The binder covers a patch of strands and loops on an Htaa domain-containing protein from Microbacterium, where hydrophobic side chains lie among acidic and polar ones. It is a 113-residue nanobody, numbered sequentially along its chain rather than by an antibody scheme. All structures and binding effects here are computed, and none has been measured.

Target sequence: MIDVMDDSGDRAALRGPEMVSGLYWAVRESFVGYVAGTPDGQVFGDDGAETDGQGTFRFPLVATEHHGARWRIRFEGTVRFLAHGGMLNVTLASPVLDLDAEKGSLYVAVGDREVAILDVTPAAPVEVDGGWRVFPPLAAQLTPAGSALFGDVYAAGEPFAPLQVALPADAGTA

Starting nanobody: DVQLVESGGGLVQPGGSLRLSCAASESNLKVDVMAWYRQGPGEQRELVAVIIAMSNVHYADSVKGRFTISRDNAKNMVYLLMSNLRPEDTAVYYCNRLGDGPWGQGTQVTVSS

Computed backbone of the complex, before any changes:
């Protein structure tokens, strides 16, 4: 991010805040609202994940691989949902987004395994001035494994919140 | 597809301010990557501002420091606050999800002394 205004045109005074890389994801509004509205409910980020207090979580970017239409993007952080004395206990950790021209998946870590919890409709990112690539919102639907992760409350194929991803333009090797 | 309606444009003098609004009839804008674009006379449509979530924003260099994109999730609205307007900001302004079409009618902003 570059530009400026003193006698050399100092860019610091003309800059707004820089875009922040990561996966921005609301999960599913009805689920998040249910847990937050439950008397003992807790919704929080951990291991670098943040919440904006408005229902969106940010998972920090770790690594990007990019070849043609293929993207594999790793994030860190954990978002946790707890309620009913621990009987509701959903953990979304270390997401990985894997896209090609025809399909995509979002994985989360469960123990030592990566589990595909969402089917994702791929799209190419848009280059944004100032050295960023931003994906259009990526539509997402729950997989059977995702349904199980959420306690079988939502059927496979159920829409979840679209994924929002921002990357520095130099992320990944072509 | 989502219908987005832009409003808030008008005629203002240089140095003036306007707030543009973007409303959706059927989509939940708070989960989308939203953007404002503009197209001046005889020009290509250009990206003006992008917002991810509540506050992860980016601006074109030509408007940085003068324009602010924001959203109000309770009202399902996205805004563009334009300050210190200049004649070169004259354009039709459009909102849309980033990388998406089709486009609405837009809202005309005219900055003229």
């Amino acid at each position: 991010m570059i530009d400026v205004m003193d006698d050399s045109g100092d860019r610091a005074a003309l800059r707004g805040p820089e875009m922040v890389s990561g996966l921005y994801w609301a999960v599913r509004e009805s689920f998040v609202g249910y847990v937050a509205g439950t008397p003992d409910g807790q919704v929080f980020g951990d291991d670098g994940a943040e919440t904006d207090g408005q229902g969106t979580f940010r998972f920090p970017l770790v690594a990007t691989e990019h070849h043609g239409a293929r993207w594999r993007i790793r994030f860190e952080g954990t978002v946790r949902f707890l309620a009913h004395g621990g009987m509701l206990n959903v953990t979304l950790a270390s997401p990985v987004l894997d896209l090609d021209a025809e399909k995509g998946s979002l994985y989360v870590a469960v123990g030592d395994r990566e589990v595909a919890i969402l089917d994702v409709t791929p799209a190419a990112p848009v280059e944004v001035d100032g050295g960023w690539r931003v994906f259009p919102p990526l539509a997402a639907q729950l997989t059977p494994a995702g349904s199980a992760l959420f306690g079988d409350v939502y059927a496979a194929g159920e829409p979840f919140a679209p994924l929002q991803v921002a990357l520095p333009a130099d992320a990944g090797t072509a | 597809d989502v219908q987005l309606v832009e409003s808030g444009g008008g005629l203002v003098q240089p140095g003036g301010s306007l707030r543009l609004s973007c409303a959706a009839s059927e989509s939940n804008l708070k989960v989308d990557v939203m953007a404002w674009y503009r197209q001046g006379p005889g020009e290509q449509r250009e990206l003006v501002a992008v917002i991810i979530a509540m506050s992860n924003v980016h601006y074109a260099d030509s408007v940085k420091g003068r324009f602010t994109i924001s959203r109000d999730n309770a009202k399902n609205m996205v805004y563009l606050l334009m300050s210190n307007l200049r004649p070169e900001d004259t354009a039709v302004y459009y909102c849309n999800r980033l990388g998406d079409g089709p486009w609405g009618q837009g809202t005309q902003v005219t900055v003229s002394s």

At the start, CDR1 meets target E29, P137, P162 and Q164, while CDR2 spreads over target M19, Y24 and nearby residues. CDR3 and the framework reach target V126, V128 and V134. Substitutions always refer to the binder.

## Variant 1: D32V and I52R

D32 in CDR1 rests against target P137, and I52 in CDR2 contacts target M19, Y24, V134 and Q164. With both substitutions, the target is predicted to be held far more weakly.

No reliable bound arrangement emerges. A long, charged arginine seems ill suited to the largely hydrophobic surroundings of I52, but this pair cannot separate the two effects.

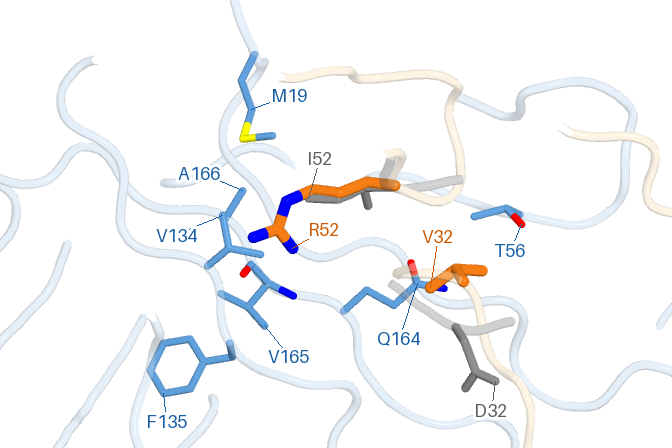
I52R and D32V laid onto the earlier pose near target M19, V134 and Q164, with old side chains gray, new ones orange and target residues blue. In every panel, a dashed line is a polar contact in that particular model; the text goes by what most predictions agree on, which may be fewer bonds.

## Variant 2: D32Q and V33L

Both positions are in CDR1, where D32 touches target P137 and V33 sits against target P137 and Q164. This variant is expected to lose a great deal of affinity.

Its placement on the target is uncertain, so there are no new contacts to read. Both side chains get longer, and either might crowd the area around P137.

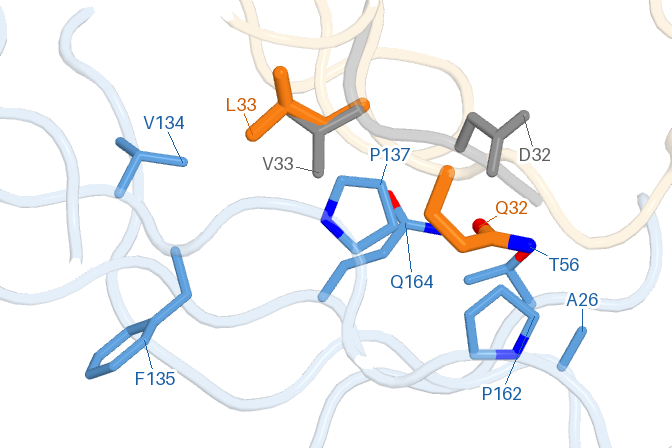
V33L and D32Q overlaid on the earlier pose, near target P137, P162 and Q164.

## Variant 3: N56I

N56 in CDR2 lies against target M19, V20 and Y24, hydrogen bonding to Y24 and the V20 backbone. Predicted binding strength for N56I is far below that of the best design so far, still the starting nanobody.

The model finds no convincing pose. Isoleucine cannot make side-chain hydrogen bonds, so losing the amide is a likely cause.

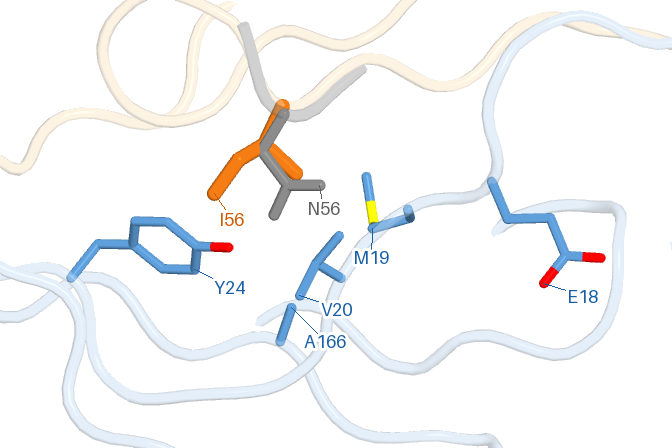
N56I overlaid on the earlier pose, beside target M19, V20 and Y24.

## Variant 4: V33L

Here the valine against target P137 and Q164 becomes leucine on its own. In the model, this binder badly underperforms the best design so far.

Again it has no dependable pose. Leucine is just as hydrophobic but reaches farther and branches differently, which suggests a shape problem. This substitution could be enough to explain variant 2.

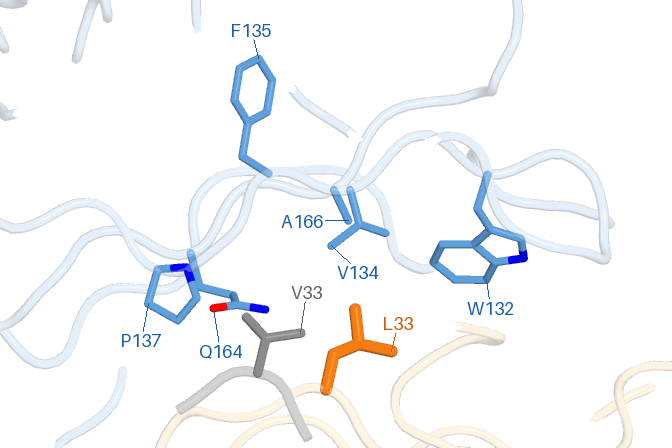
V33L among target V134, F135, P137 and Q164.

## Variant 5: N28K and V33L

N28 in CDR1 hydrogen bonds to target E29, and V33 contacts target P137 and Q164. If both were replaced, predicted binding would be severely compromised.

The complex remains poorly defined. Lysine could in principle pair with E29, but it does not rescue V33L, and its own effect is unknown.

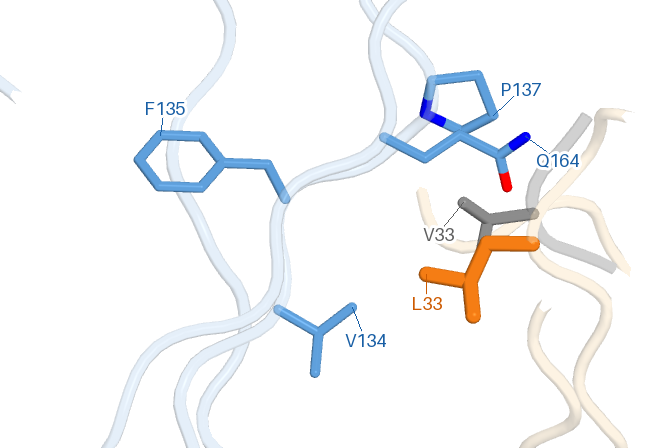
The V33L substitution of this pair, near target V134, P137 and Q164.

## Variant 6: H58T

H58 in CDR2 contacts target M19, V128, D129 and G130, with a hydrogen bond to the D129 backbone. With threonine there, the target is predicted to be held much more tightly.

T58 keeps only the M19 and V128 contacts. Elsewhere, binder D61 reaches target D129 and binder L98 reaches target P136, while binder A53 leaves target T56. A smaller side chain may let the nanobody settle better, outweighing the lost hydrogen bond. H58T is carried forward.

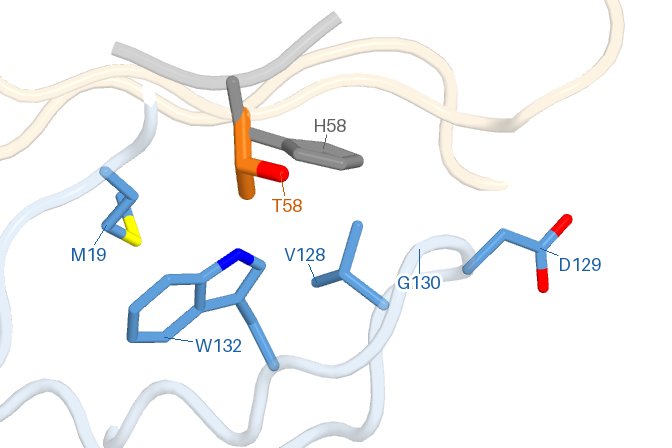
H58T beside target M19, V128, D129 and G130.

## Variant 7: V57I

V57 in CDR2 only grazes target M19. The V57I variant is expected to lose affinity relative to the H58T design.

Isoleucine brushes target P17, E18 and M19 without packing firmly. Binder V50 gains contact with target V128, and binder T58 hydrogen bonds to the target D129 backbone. These gains do not explain the decline, and valine stays.

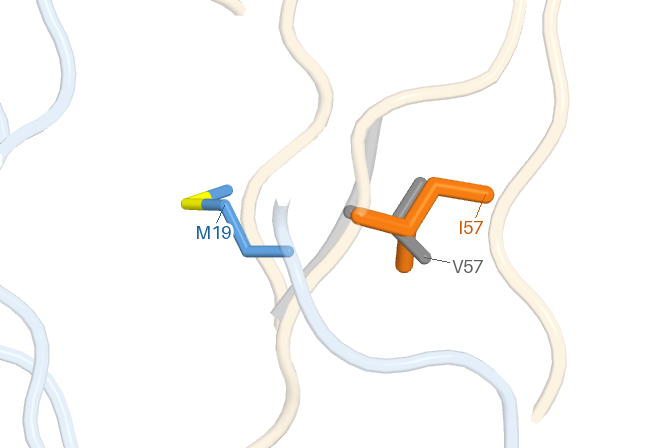
V57I next to target M19.

## Variant 8: M54F

M54 in CDR2 touches only target Q54. Computed binding strength for M54F is higher than for the best design so far.

The ring lies against target Y24, E50, T51, D52, T56, F57 and R58. Binder K30 gains a hydrogen bond to the target Q54 backbone, and binder V57 forms a backbone hydrogen bond with target P17. Binder N56 shifts from target V20 to E18, and binder I52 loses target Q164.

A rigid, flat ring probably covers this patch of aromatic and polar residues better than flexible methionine does. M54F is kept alongside H58T.

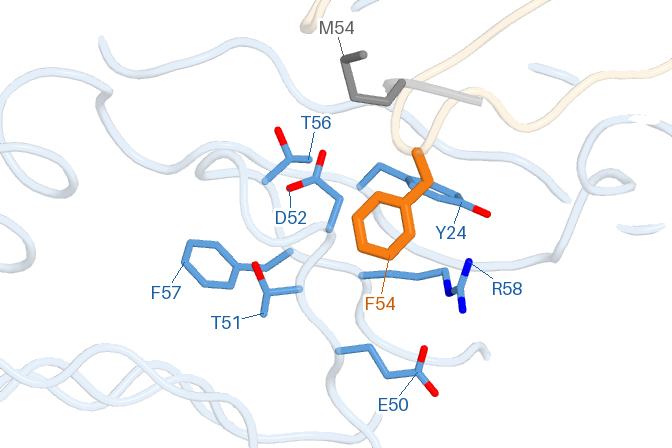
M54F among target Y24, E50, T51, D52, T56, F57 and R58.

## Variant 9: A53V

A53 in CDR2 now sits against target Y24, and its backbone hydrogen bonds to target Q164. The A53V binder falls far short of the best design so far in predicted binding.

Valine touches target Y24, T56 and Q164, but the backbone bond is gone. So are the hydrogen bonds from binder K30, V31 and N56 to target Q54, Q164 and Y24, respectively. The extra methyl groups probably wedge the surfaces apart, so alanine stays.

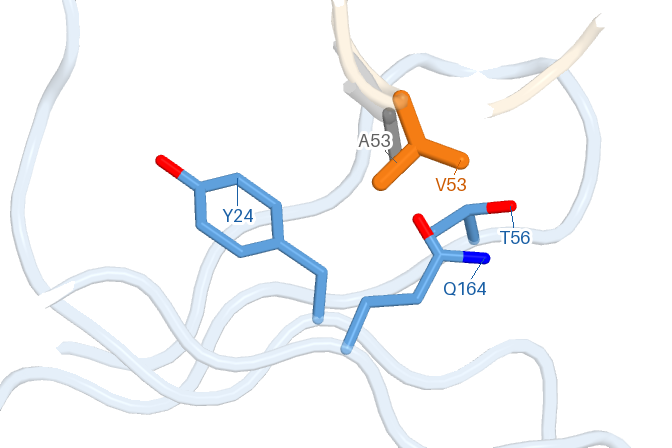
A53V between target Y24, T56 and Q164.

## Variant 10: S55A

S55 in CDR2 makes only glancing contact with target P17. If it became alanine, predicted binding would be essentially untouched.

Alanine skims target G16 and P17, and binder T68 picks up target R15. The serine hydroxyl apparently contributes little at this edge of the interface. S55A is not adopted.

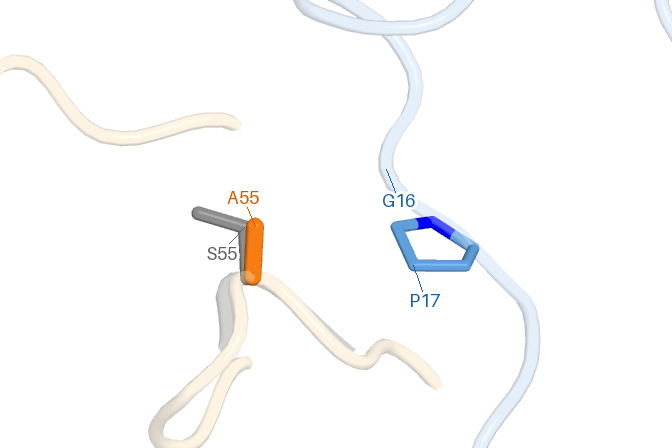
S55A near target G16 and P17.

## Variant 11: D32V

In the best design so far, D32 in CDR1 barely reaches target P137 and Q164. With valine there, the target should be held about equally tightly, according to the prediction.

V32 settles against target P137, and binder V31, R97 and L98 gain contacts with target A26, P137 and P136, respectively. More contact brings no clear benefit, and D32 stays. This tolerance points toward I52R as the problem in variant 1, although the background has since changed.

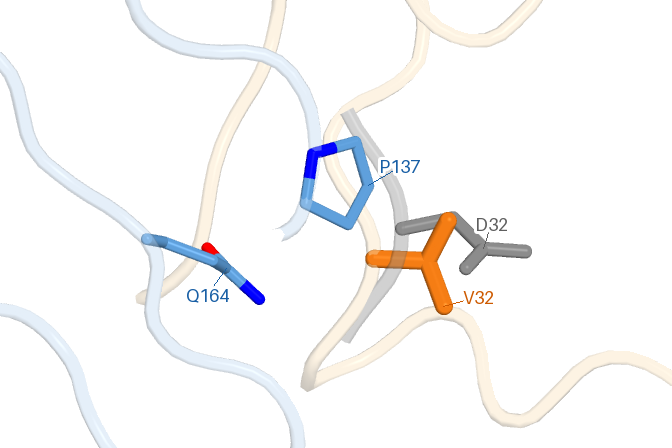
D32V beside target P137 and Q164.

## Variant 12: V31I and L98F

V31 in CDR1 rests on target P162 and hydrogen bonds through its backbone to target Q164. L98 in CDR3 lies on target V126 and V134. The double variant is predicted to lose affinity.

F98 extends its contacts to target F135 and P136, and binder D61 hydrogen bonds to the target G130 backbone. However, I31 has no consistent contact, and binder K30 loses its bond to target Q54. A loosened CDR1 may account for the loss, but either substitution could cause that. Neither is kept.

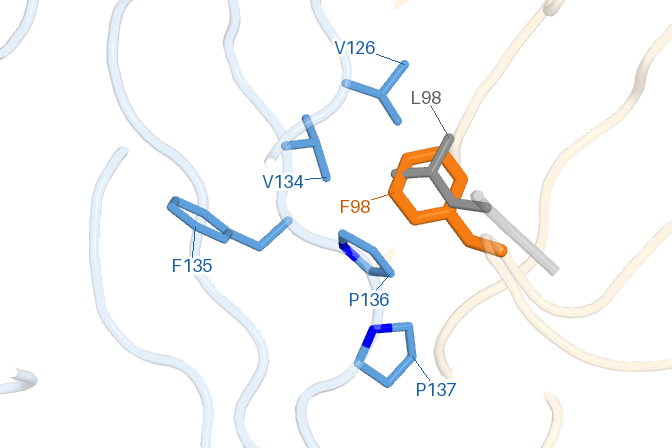
The L98F substitution of this pair, against target V126, V134, F135 and P136.

## Variant 13: N56W

N56 in CDR2 now contacts target E18 and M19, hydrogen bonding to Y24 and the E18 backbone. Modelled binding strength for N56W is far lower than for the best design so far.

As with isoleucine, no trustworthy pose results. Both replacements are larger and more hydrophobic than asparagine, suggesting that this site needs a compact polar group.

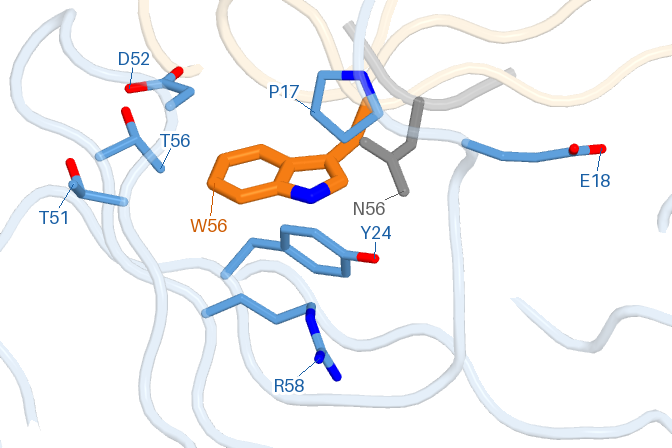
N56W near target P17, E18, Y24 and D52.

## Variant 14: T58V

T58 in CDR2 now sits against target M19, V128 and W132. With valine there, the binder roughly matches the best design so far in predicted binding.

Valine keeps the same partners. It has nearly threonine's shape but no hydroxyl, so the advantage over histidine probably comes from compact shape rather than polarity. Threonine stays.

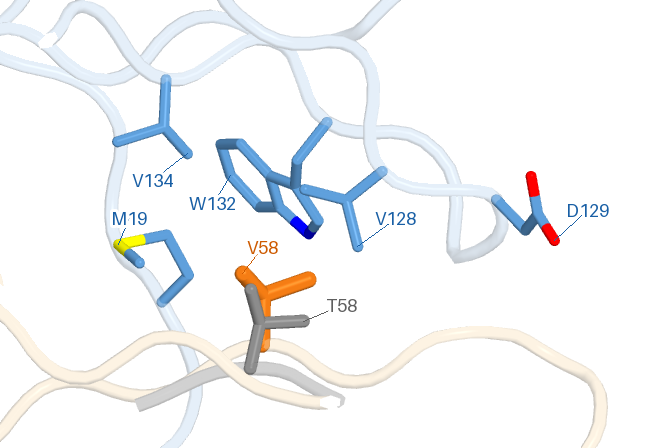
T58V against target M19, V128 and W132.

## Variant 15: S55D and V57T

In CDR2, S55 grazes target P17, while V57 makes backbone-to-backbone hydrogen bonds with target P17 and M19. If both substitutions were made, predicted binding would improve.

D55 still only grazes P17. T57 keeps the backbone pairing and adds a hydrogen bond to the P17 backbone, and binder N56 gains packing against target Y24. Threonine offers a hydroxyl at valine's size, without isoleucine's extra bulk, which is a plausible explanation. Neither substitution is tested alone, so the credit belongs to the pair, and both are kept.

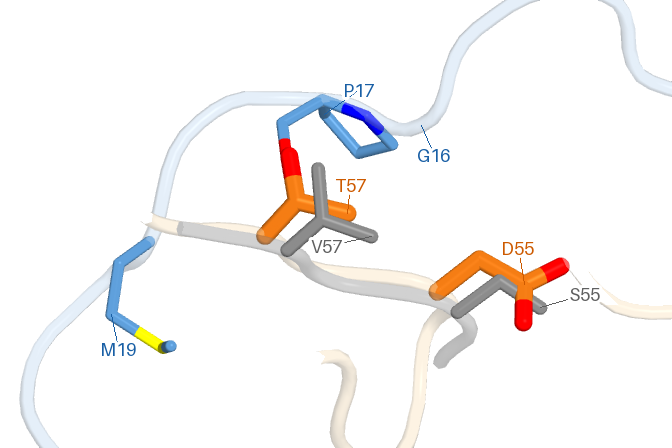
V57T and S55D beside target G16, P17 and M19.

## What this target wants

The best design overall carries M54F, S55D, V57T and H58T, all in CDR2. It is predicted to bind far better than the starting nanobody, with a confidently modelled interface.

Final nanobody: DVQLVESGGGLVQPGGSLRLSCAASESNLKVDVMAWYRQGPGEQRELVAVIIAFDNTTYADSVKGRFTISRDNAKNMVYLLMSNLRPEDTAVYYCNRLGDGPWGQGTQVTVSS

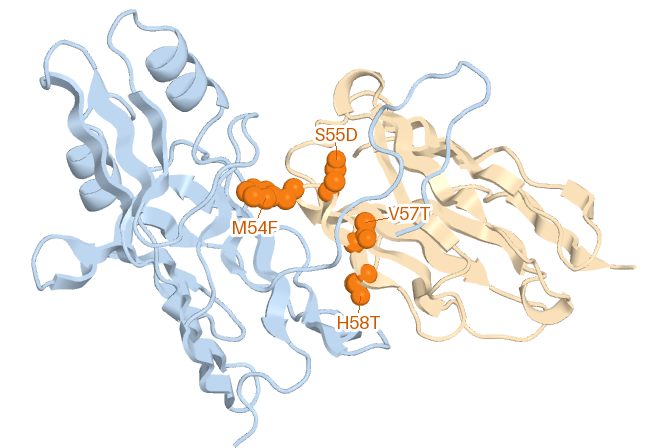
The final complex, with the target pale blue, the binder pale orange and side chains that differ from the start shown as orange spheres.

The predictions favor an interface built around CDR2 and target M19 and Y24. Binder position 54 suits an aromatic ring, and 58 a compact, branched side chain such as threonine or valine. Position 53 prefers a small alanine, and 56 an asparagine that can hydrogen bond to target Y24. Threonine at 57, paired with aspartate at 55, suits the target backbone around P17.

On the flanks, the predictions favor keeping binder V33 against target P137 and Q164. Binder V31, I52 and L98 also supply hydrophobic packing, though the evidence for keeping them comes only from paired substitutions. Positions 32 and 55 appear more forgiving.

Avoid extra bulk at binder positions 33, 53 and 57, large hydrophobic residues at 56, histidine at 58 and probably arginine at 52. In these models, added contacts alone are a poor guide, and side chains that fit without disturbing the surrounding hydrogen-bond network are generally the safer choice.